# Heavy- and light-chain substitutions in an antibody Fv against a Bacillota transcriptional repressor

The target was a transcriptional repressor from Bacillota, possibly a single domain of it.

Target sequence: MIYSRQREIILNTLRTNPVHPTADELHEMVKEQDPNISIATVYRNLNQLAAAGKVLKISNPNGADRFDGNIVHHNHAVCSCCGRMFDIMVPLPDVCAAANAQRDIYVDGVSMLFSGICARCAQTQRNEYR

Starting antibody Fv, with each chain numbered sequentially from its first residue: VH: QVQLQESGPGLVKPSETLSLTCTVSGYSISGGDIWNWIRQPFGKGLEWMGYIFYSGDTDFNPSLKNRVTISRDTSKNQFSLKLSSVTAADTAVYYCAREGNSSALAYWGQGTTVTVSS VL: DIQMTQSPSSLSASVGDRVTITCRASQDVDTDVNWYQQKPGKAPKLLIYYSTKLASGVPSRFSGSGSGTDYTFTISSLQPEDIATYFCQQYLYDLWTFGGGTKLEIK

This is the structural model for those sequences.
Amino acid sequence: MIYSRQREIILNTLRTNPVHPTADELHEMVKEQDPNISIATVYRNLNQLAAAGKVLKISNPNGADRFDGNIVHHNHAVCSCCGRMFDIMVPLPDVCAAANAQRDIYVDGVSMLFSGICARCAQTQRNEYR
Amino acid sequence: QVQLQESGPGLVKPSETLSLTCTVSGYSISGGDIWNWIRQPFGKGLEWMGYIFYSGDTDFNPSLKNRVTISRDTSKNQFSLKLSSVTAADTAVYYCAREGNSSALAYWGQGTTVTVSS
Amino acid sequence: DIQMTQSPSSLSASVGDRVTITCRASQDVDTDVNWYQQKPGKAPKLLIYYSTKLASGVPSRFSGSGSGTDYTFTISSLQPEDIATYFCQQYLYDLWTFGGGTKLEIK
Repeated sequence: MIYSRQREIILNTLRTNPVHPTADELHEMVKEQDPNISIATVYRNLNQLAAAGKVLKISNPNGADRFDGNIVHHNHAVCSCCGRMFDIMVPLPDVCAAANAQRDIYVDGVSMLFSGICARCAQTQRNEYR
Repeated sequence: QVQLQESGPGLVKPSETLSLTCTVSGYSISGGDIWNWIRQPFGKGLEWMGYIFYSGDTDFNPSLKNRVTISRDTSKNQFSLKLSSVTAADTAVYYCAREGNSSALAYWGQGTTVTVSS
Repeated sequence: DIQMTQSPSSLSASVGDRVTITCRASQDVDTDVNWYQQKPGKAPKLLIYYSTKLASGVPSRFSGSGSGTDYTFTISSLQPEDIATYFCQQYLYDLWTFGGGTKLEIK
């Protein structure tokens, strides 16, 4: 079925390119396999896949939402200089337990978006003055 | 909380360009989603005219493609429709609408009537 | 180009009746069908999305079903406030198309 084929292409492309693309960036990748696919079709399928739990939709307060094919819970960082997004896979303290000490809500999940400067941008800044 | 409001002239002469603006409040048009124009001739059905994507990409109904453009002003949180070379057949109510996560038009403006008459 | 053929074009029914409206797509639209209600002088209002899912705040007397090319919208017990025109809409691929509408009146 055509709709299922496009969704499969989108999902597979996202999973084989773990660069946290925006819908625009993923659209450019998918056009290699489906040259006539519109950005609206890509965006609609990404939203449906996210609602079905098949991808992560990552809110980015400084830009467009990004998408991650790895649905196992983990965190992300964004470079404040170039805007690239990175996985944060290292274990972190159980902040949900600390939040539950307030007793006015049962906290059962957390998602973190870290800010920083990536290695590439840090190197460029050092090279700016010689 | 998200609100859309169409504005523009209600009367346009044949062969001229119809120009409408949708002002959006409660959500940034560059932050997500798909921003659509739909029209409805009196007593008739709905016709999708085109969209502007949150990143700025546009696409249009093929039947209108040579006459329609959609643009935006993100600083005013507005997106706009231009339809060139209008005729009486373009007389309709024009709506702007937001297409969100459900792939459905959950947020509509109130509509603005445009009459093409000499 | 995907055409949506909606039937009937008009319908008259009594309060409490079960009302059924159909849309036939010219090709398989894979449940990518929405239903809208439009009262006179008002913008359309989303009732059903993804063929079967109720939009927020929509009464449970409204429902949708179907697959492939054939889609159905049902009001289980017609109420006076349901006087409106109803539209189906497909959103598969690039060109959104709407059905011609069904004008629903109370006898």

Every structure and every binding outcome described here was computed, and none was tested by experiment.

## Heavy CDR-H2 and CDR-H3 against Ile39, Tyr43 and Arg44

With heavy F53L and S103A, the binder may well bind the target far less avidly, by prediction, so the starting design remained the current lead. Heavy Phe53, in CDR-H2, had packed against target Ile39 and Tyr43, and heavy Ser103, in CDR-H3, against target Arg44. The mutant could not be placed reliably on the target. Leucine probably covered the Ile39–Tyr43 surface less fully than the larger aromatic ring, but the two substitutions were not separated.

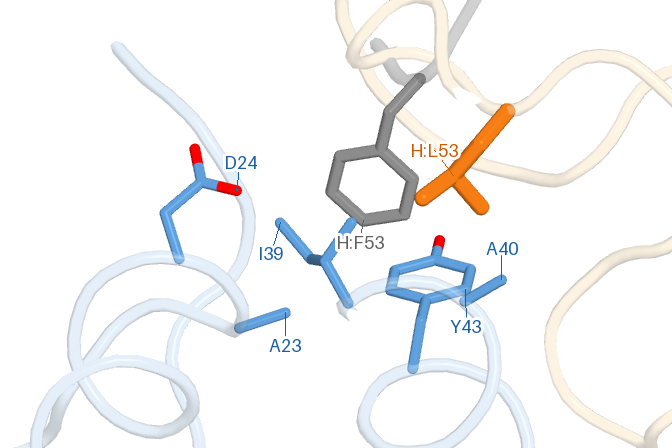
Heavy F53L beside target Ile39, Ala40 and Tyr43, with the old side chain in gray, the new one in orange and target residues in blue. In every panel, a dashed line is a polar contact in that particular model; the text follows the consensus of the predictions, so the two can differ.

Heavy S55V plus D57H, modelled against the current lead: much worse, and not carried forward. Both positions lay in CDR-H2, where heavy Ser55 had hydrogen-bonded to target Asp24 and heavy Asp57 had packed on target Ile39. No trustworthy arrangement emerged for the mutant. Valine cannot hydrogen-bond through its side chain, which may have made it a poor neighbor for acidic Asp24; the share due to histidine at position 57 was unresolved.

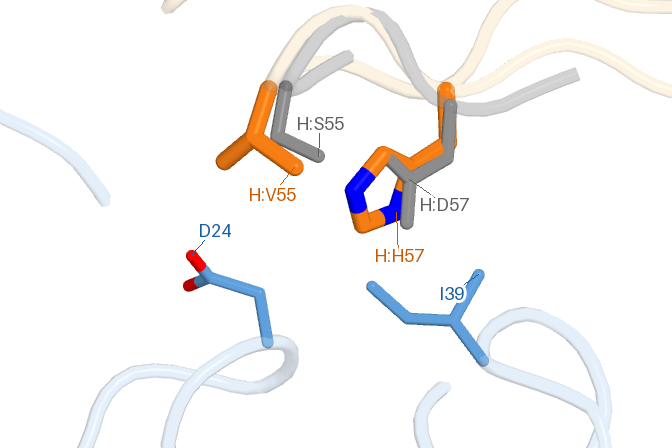
Heavy S55V and D57H beside target Asp24 and Ile39.

## Heavy CDR-H1 and CDR-H3 from Gly63 to Lys57

In silico, heavy G31R and S103N together should raise affinity for the target, and the mutant became the current lead. Heavy Gly31, in CDR-H1, had made no lasting contact; Arg31 came only loosely near target residues 59, 60 and 63–65. Heavy Asn103 kept the packing on target Arg44, and its side chain added hydrogen bonds to the Arg44 backbone and to target Asn47. The longer, polar amide plausibly helped, although Arg31 arrived with it. Elsewhere, the heavy Gly100 backbone bonded to Asn47 and light Tyr50 packed on target Ala51, while heavy Ser55 lost its hydrogen bond to Asp24.

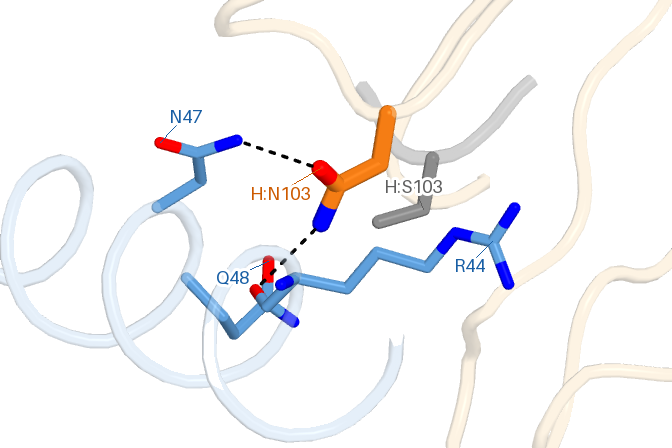
Heavy S103N beside target Arg44, Asn47 and Gln48.

With heavy D33K and N101S and light D32N, the binder may well bind the target more avidly, according to the model, and all three were carried forward. Heavy Asp33 (CDR-H1) had hydrogen-bonded to target Tyr43, whereas Lys33 sat near the like-charged target Lys57. Heavy Asn101 (CDR-H3) had bonded to and packed on Lys57; Ser101 kept only slight contact. Light Asn32 (CDR-L1) gained a hydrogen bond to target Gln48. Light Asp30 moved its packing from target Tyr3 to Ile2, and light Tyr50 left Ala51. These mixed changes explained the predicted gain only in part.

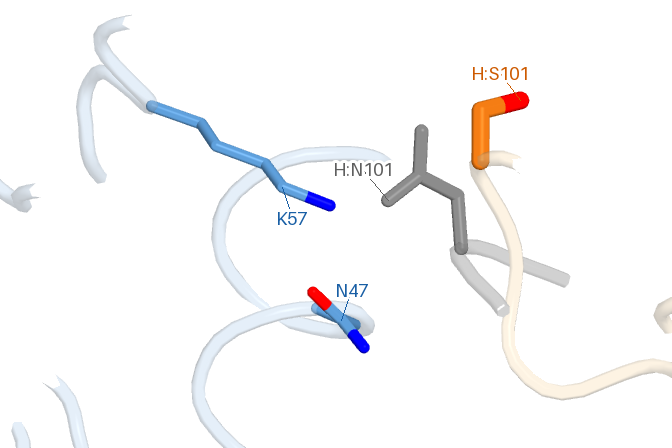
Heavy N101S beside target Asn47 and Lys57.

## Heavy positions 53 and 103, with light CDR-L3

Heavy F53I plus N103H, modelled against the current lead: much worse, and set aside. Phe53 still packed on target Ile39 and Tyr43, while Asn103 held Arg44 and Asn47 through packing and hydrogen bonds. The mutant's pose was too uncertain to show replacement contacts. Isoleucine offered no aromatic ring for the surface Phe53 had covered, a likely handicap, but histidine may have contributed too.

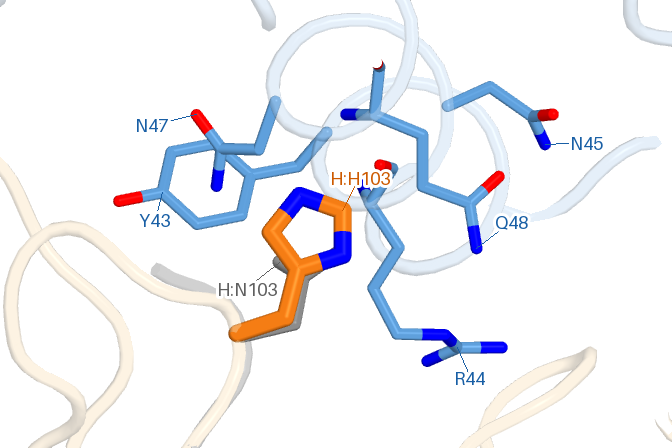
Heavy N103H laid onto the earlier design's pose, beside target Arg44, Asn47 and Gln48.

In silico, heavy N103Y with light D94W should lower affinity for the target sharply, and the current lead stood. Heavy Asn103 had made the Arg44 and Asn47 contacts described above, and light Asp94, in CDR-L3, had hydrogen-bonded to target Ser38 and Thr41. Neither new side chain was confidently positioned. Tryptophan lacked the acidic group of Asp94, and tyrosine was much bulkier than asparagine; either difference could have mattered.

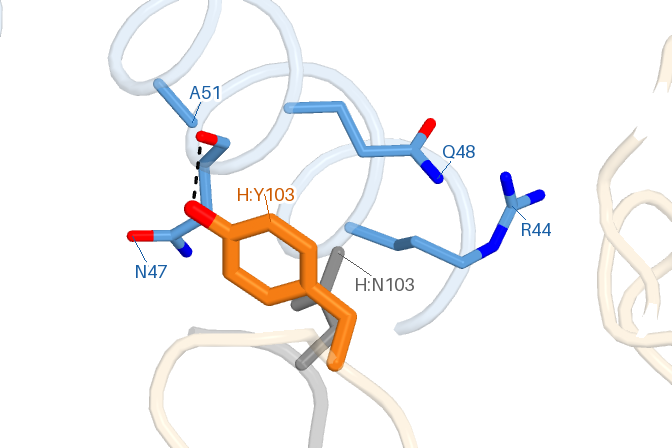
Heavy N103Y beside target Arg44, Asn47, Gln48 and Ala51.

## Heavy CDR-H1 and CDR-H2 around Asp24 and Gly63

With heavy R31S and S55G, the binder may well bind the target less avidly, by prediction, and neither was kept. In the current lead, the Arg31 side chain had hydrogen-bonded to the target Asn60 backbone and packed on Gly63, and its backbone had bonded to that of Ala64. Ser31 only grazed Gly63 and Ala64. Heavy Ser55 had packed on target Asp24, a contact Gly55 did not make. Losing the long, charged arginine probably weakened this edge. New contacts from heavy Asn103 to Asn47, light Asn32 to Gln48 and light Lys53 to the Ala51 backbone evidently did not compensate.

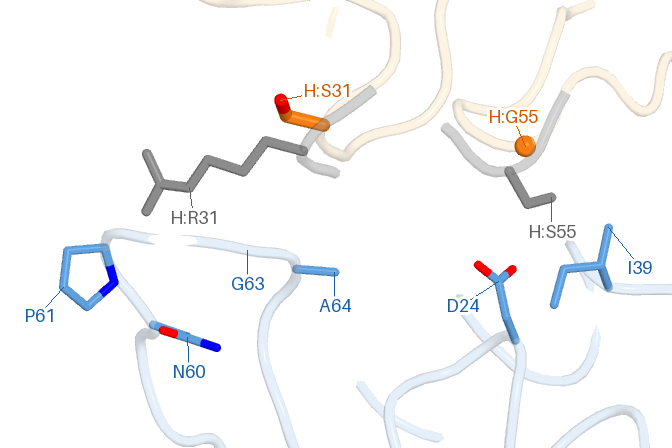
Heavy R31S and S55G beside target Asp24, Asn60, Gly63 and Ala64.

Heavy K33R plus Y54F, modelled against the current lead: much worse, and not adopted. Heavy Lys33 had sat near target Lys57, a like charge that arginine would preserve. The Tyr54 side chain, in CDR-H2, had hydrogen-bonded to target Asp24 and to the Ala23 backbone while packing on Asp24 and Ala64. The mutant had no dependable pose. Phenylalanine lacked the hydroxyl needed for those hydrogen bonds, a plausible cause, though K33R was not tested alone.

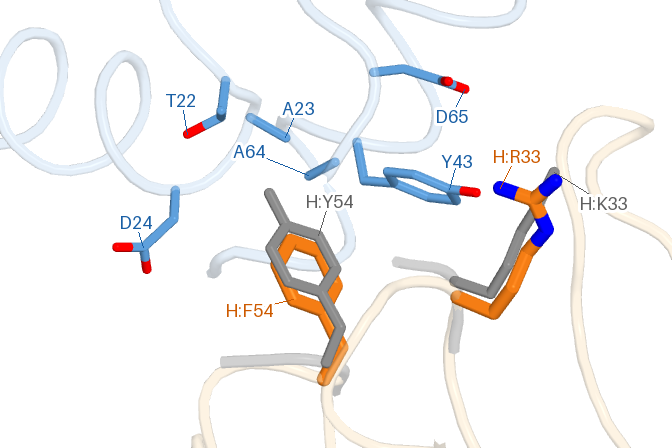
Heavy Y54F and K33R beside target Ala23, Asp24, Ala64 and Asp65.

In silico, heavy K33G and L105F with light L95P should lower affinity for the target by a large margin, and the current lead was retained. Lys33 had only its like-charged neighbor, Lys57, while heavy Leu105 (CDR-H3) and light Leu95 (CDR-L3) had made no lasting target contact. The mutant was not modelled with confidence, and the earlier contacts left the predicted loss unexplained.

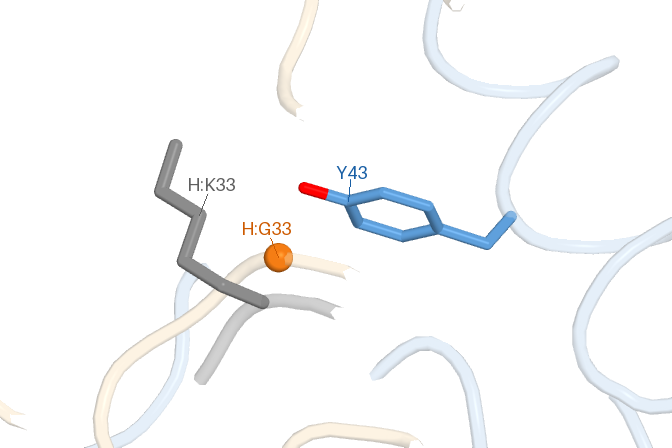
Heavy K33G beside target Tyr43.

## Heavy CDR-H1 and CDR-H2 with the light-chain edge

With heavy I34L and light L92Y, the binder may well bind the target less avidly, according to the model, so the current lead was unchanged. Heavy Leu34, in CDR-H1, packed on target Tyr43 as Ile34 had. Light Leu92, in CDR-L3, had made no steady contact, whereas Tyr92 packed on target Tyr3, bonded to it through its backbone and reached the Ser4 backbone with its side chain. Light Tyr93 also packed on Tyr3, while light Asp30 lost Ile2. The additional contacts did not account for the predicted loss.

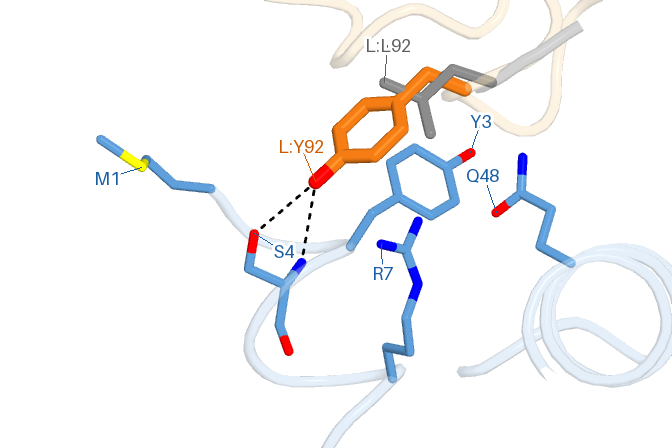
Light L92Y beside target Tyr3 and Ser4.

Heavy F53K plus light D28T and L92P, modelled against the current lead: much worse, and dropped. Heavy Phe53 had packed on target Ile39 and Tyr43; light Asp28 (CDR-L1) had only brushed Ile2, and light Leu92 had no settled contact. The mutant's interface could not be resolved. A charged lysine was probably ill suited to the largely apolar surface beneath Phe53, although all three substitutions came together.

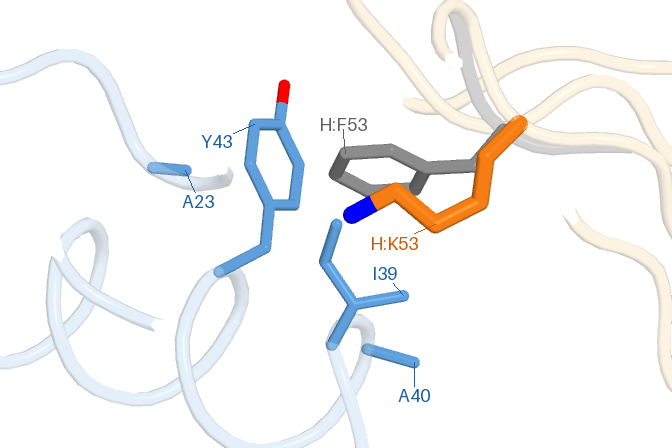
Heavy F53K laid onto the earlier design's pose, beside target Ile39, Ala40 and Tyr43.

In silico, heavy K33R and S55L should lower affinity for the target strongly, and neither entered the current lead. Lys33 had lain near Lys57, and Ser55 had packed on Asp24. The new side chains had no reliable placement. Leucine was larger than serine and apolar, probably a poor match for Asp24, but the arginine's effect could not be separated.

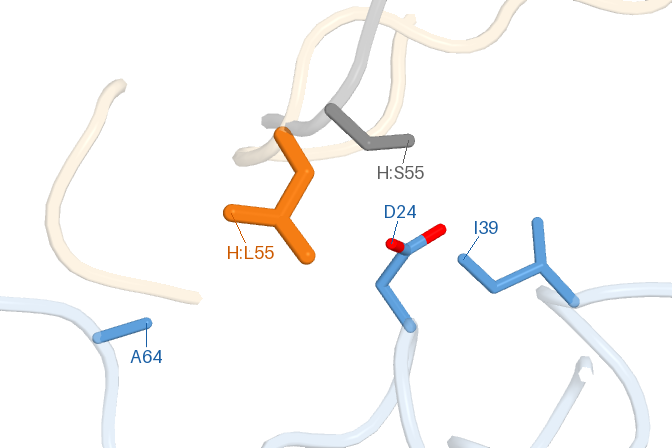
Heavy S55L beside target Asp24, Ile39 and Ala64.

With heavy N103F and light Y91S, the binder may well bind the target far less avidly, by prediction, and the current lead persisted. Heavy Asn103 had supplied packing and hydrogen bonds at Arg44 and Asn47; light Tyr91, in CDR-L3, had made only slight contact with Arg44 and Gln48. The model settled on no clear pose. Phenylalanine could not replace the amide's hydrogen bonds, a likely contributor alongside the unseparated Y91S.

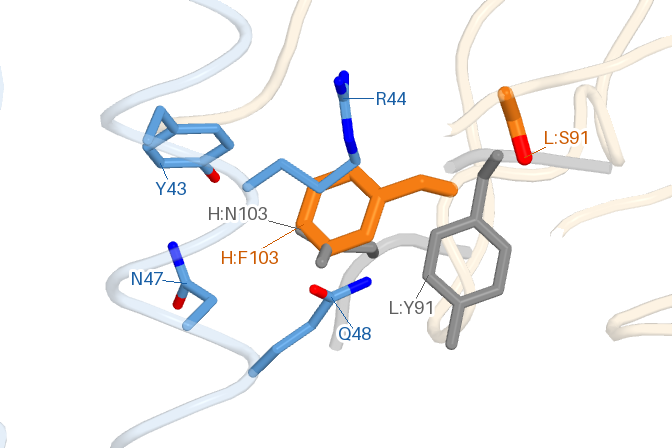
Heavy N103F and light Y91S beside target Arg44, Asn47 and Gln48.

Heavy I34M plus Y54Q, modelled against the current lead: worse, and not taken forward. Met34 kept Tyr43 and added packing on target Ala40. Gln54 retained a hydrogen bond to Asp24 but lost the bond to the Ala23 backbone and the packing on Asp24 and Ala64. Heavy Ser55 also left Asp24. Loss of tyrosine's aromatic bulk may have outweighed the gains: a heavy Lys33 salt bridge with Asp65, heavy Asn103 packing on Asn47 and a light Lys53 bond to the Ala51 backbone.

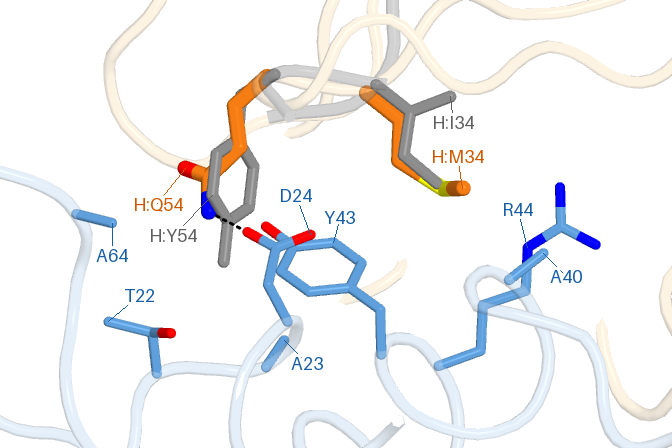
Heavy Y54Q and I34M beside target Ala23, Asp24, Ala40, Tyr43 and Ala64.

## Light CDR-L3 near Arg44 and Gln48

In silico, light Y91F and Y93K should raise affinity for the target, and both joined the current lead. Tyr91 had lightly touched Arg44 and Gln48; Phe91 touched only Gln48. Lys93 stayed in slight contact with Arg44, as Tyr93 had been, despite their like charges. The contacts offered no clear reason for the predicted gain.

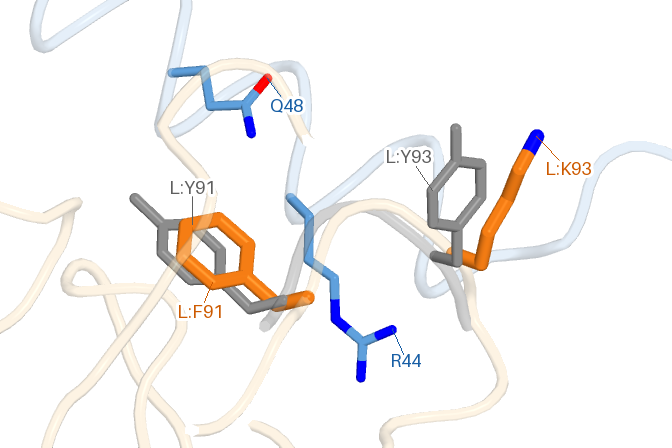
Light Y91F and Y93K beside target Arg44 and Gln48.

## Heavy CDR-H1 and CDR-H2 over Ile39 and Tyr43

With heavy I34L, F53Y and D57I, the binder may well bind the target far less avidly, according to the model, and the current lead held. Ile34 had packed on Tyr43, Phe53 on Ile39 and Tyr43, and Asp57 on Ile39. No confident replacement contacts were available. Tyrosine kept an aromatic ring but added a polar hydroxyl, perhaps unfavorable against Ile39; the triple change left this uncertain.

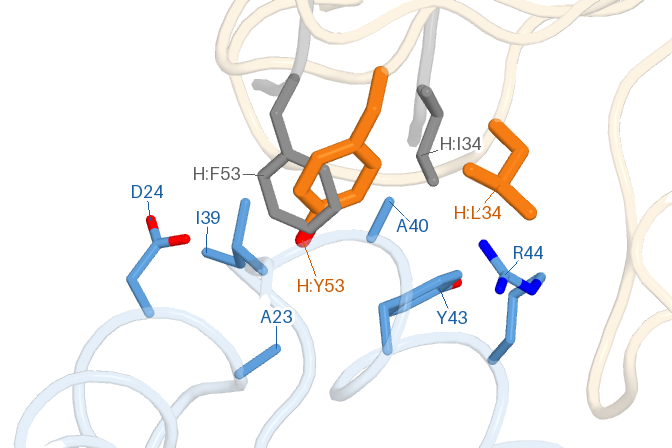
Heavy F53Y and I34L beside target Ile39, Ala40 and Tyr43.

## The overall lead

The best design overall was the mutant that had added light Y91F and Y93K. It was predicted to bind far better than the starting design, with moderate confidence in its modelled interface.

Overall lead sequence: VH: QVQLQESGPGLVKPSETLSLTCTVSGYSISRGKIWNWIRQPFGKGLEWMGYIFYSGDTDFNPSLKNRVTISRDTSKNQFSLKLSSVTAADTAVYYCAREGSSNALAYWGQGTTVTVSS VL: DIQMTQSPSSLSASVGDRVTITCRASQDVDTNVNWYQQKPGKAPKLLIYYSTKLASGVPSRFSGSGSGTDYTFTISSLQPEDIATYFCQQFLKDLWTFGGGTKLEIK

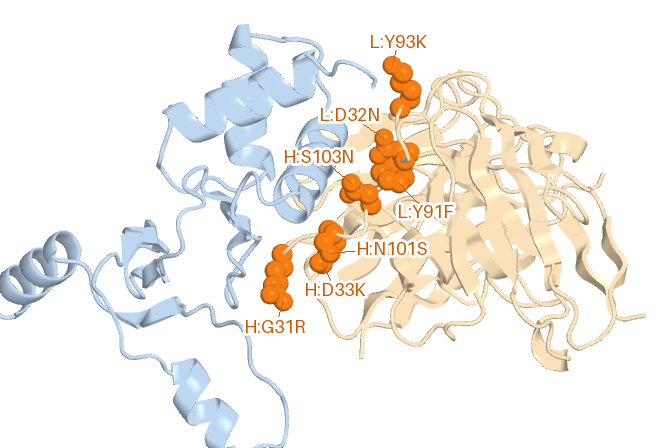
The whole final complex, with the target in pale blue, the binder in pale orange and side chains that differ from the start as orange spheres.

## What this target favored in a binder

The predictions favored a heavy chain that set an aromatic, apolar side chain over Ile39 and Tyr43. Phe53 filled that role; leucine, isoleucine, lysine and tyrosine all accompanied large predicted losses, always alongside other substitutions. Nearby, Tyr54 combined a hydroxyl with aromatic bulk at Ala23, Asp24 and Ala64, and neither phenylalanine nor glutamine served as well in the mutants tried. Small, polar Ser55 was favored beside Asp24 over glycine, valine or leucine. Ile34 and Asp57 were also best left alone, though their individual effects were never isolated.

At Arg44 and Asn47, the predictions favored a compact, hydrogen-bonding side chain at heavy 103. Asparagine fitted this description, while histidine, tyrosine and phenylalanine coincided with large losses. Heavy Arg31 suited the Asn60–Ala64 edge. Lys33 was retained despite its like-charged neighbor, Lys57, so its benefit remained unclear.

Acidic groups suited Arg44: heavy Glu99, never varied, and light Asp94 both formed salt bridges with it in the overall lead. Light Asp94 also bonded to Ser38 and Thr41, light Asn32 bonded to Gln48, and light Trp96, likewise never varied, packed on Arg44. Light Phe91 and Lys93 were favored as a pair, for reasons the contacts did not reveal. The predictions advised against charge over Ile39, apolar replacements beside Asp24 and bulky rings at heavy 103. They also cautioned against counting contacts alone, since light Tyr92 added several in a mutant predicted to bind less well.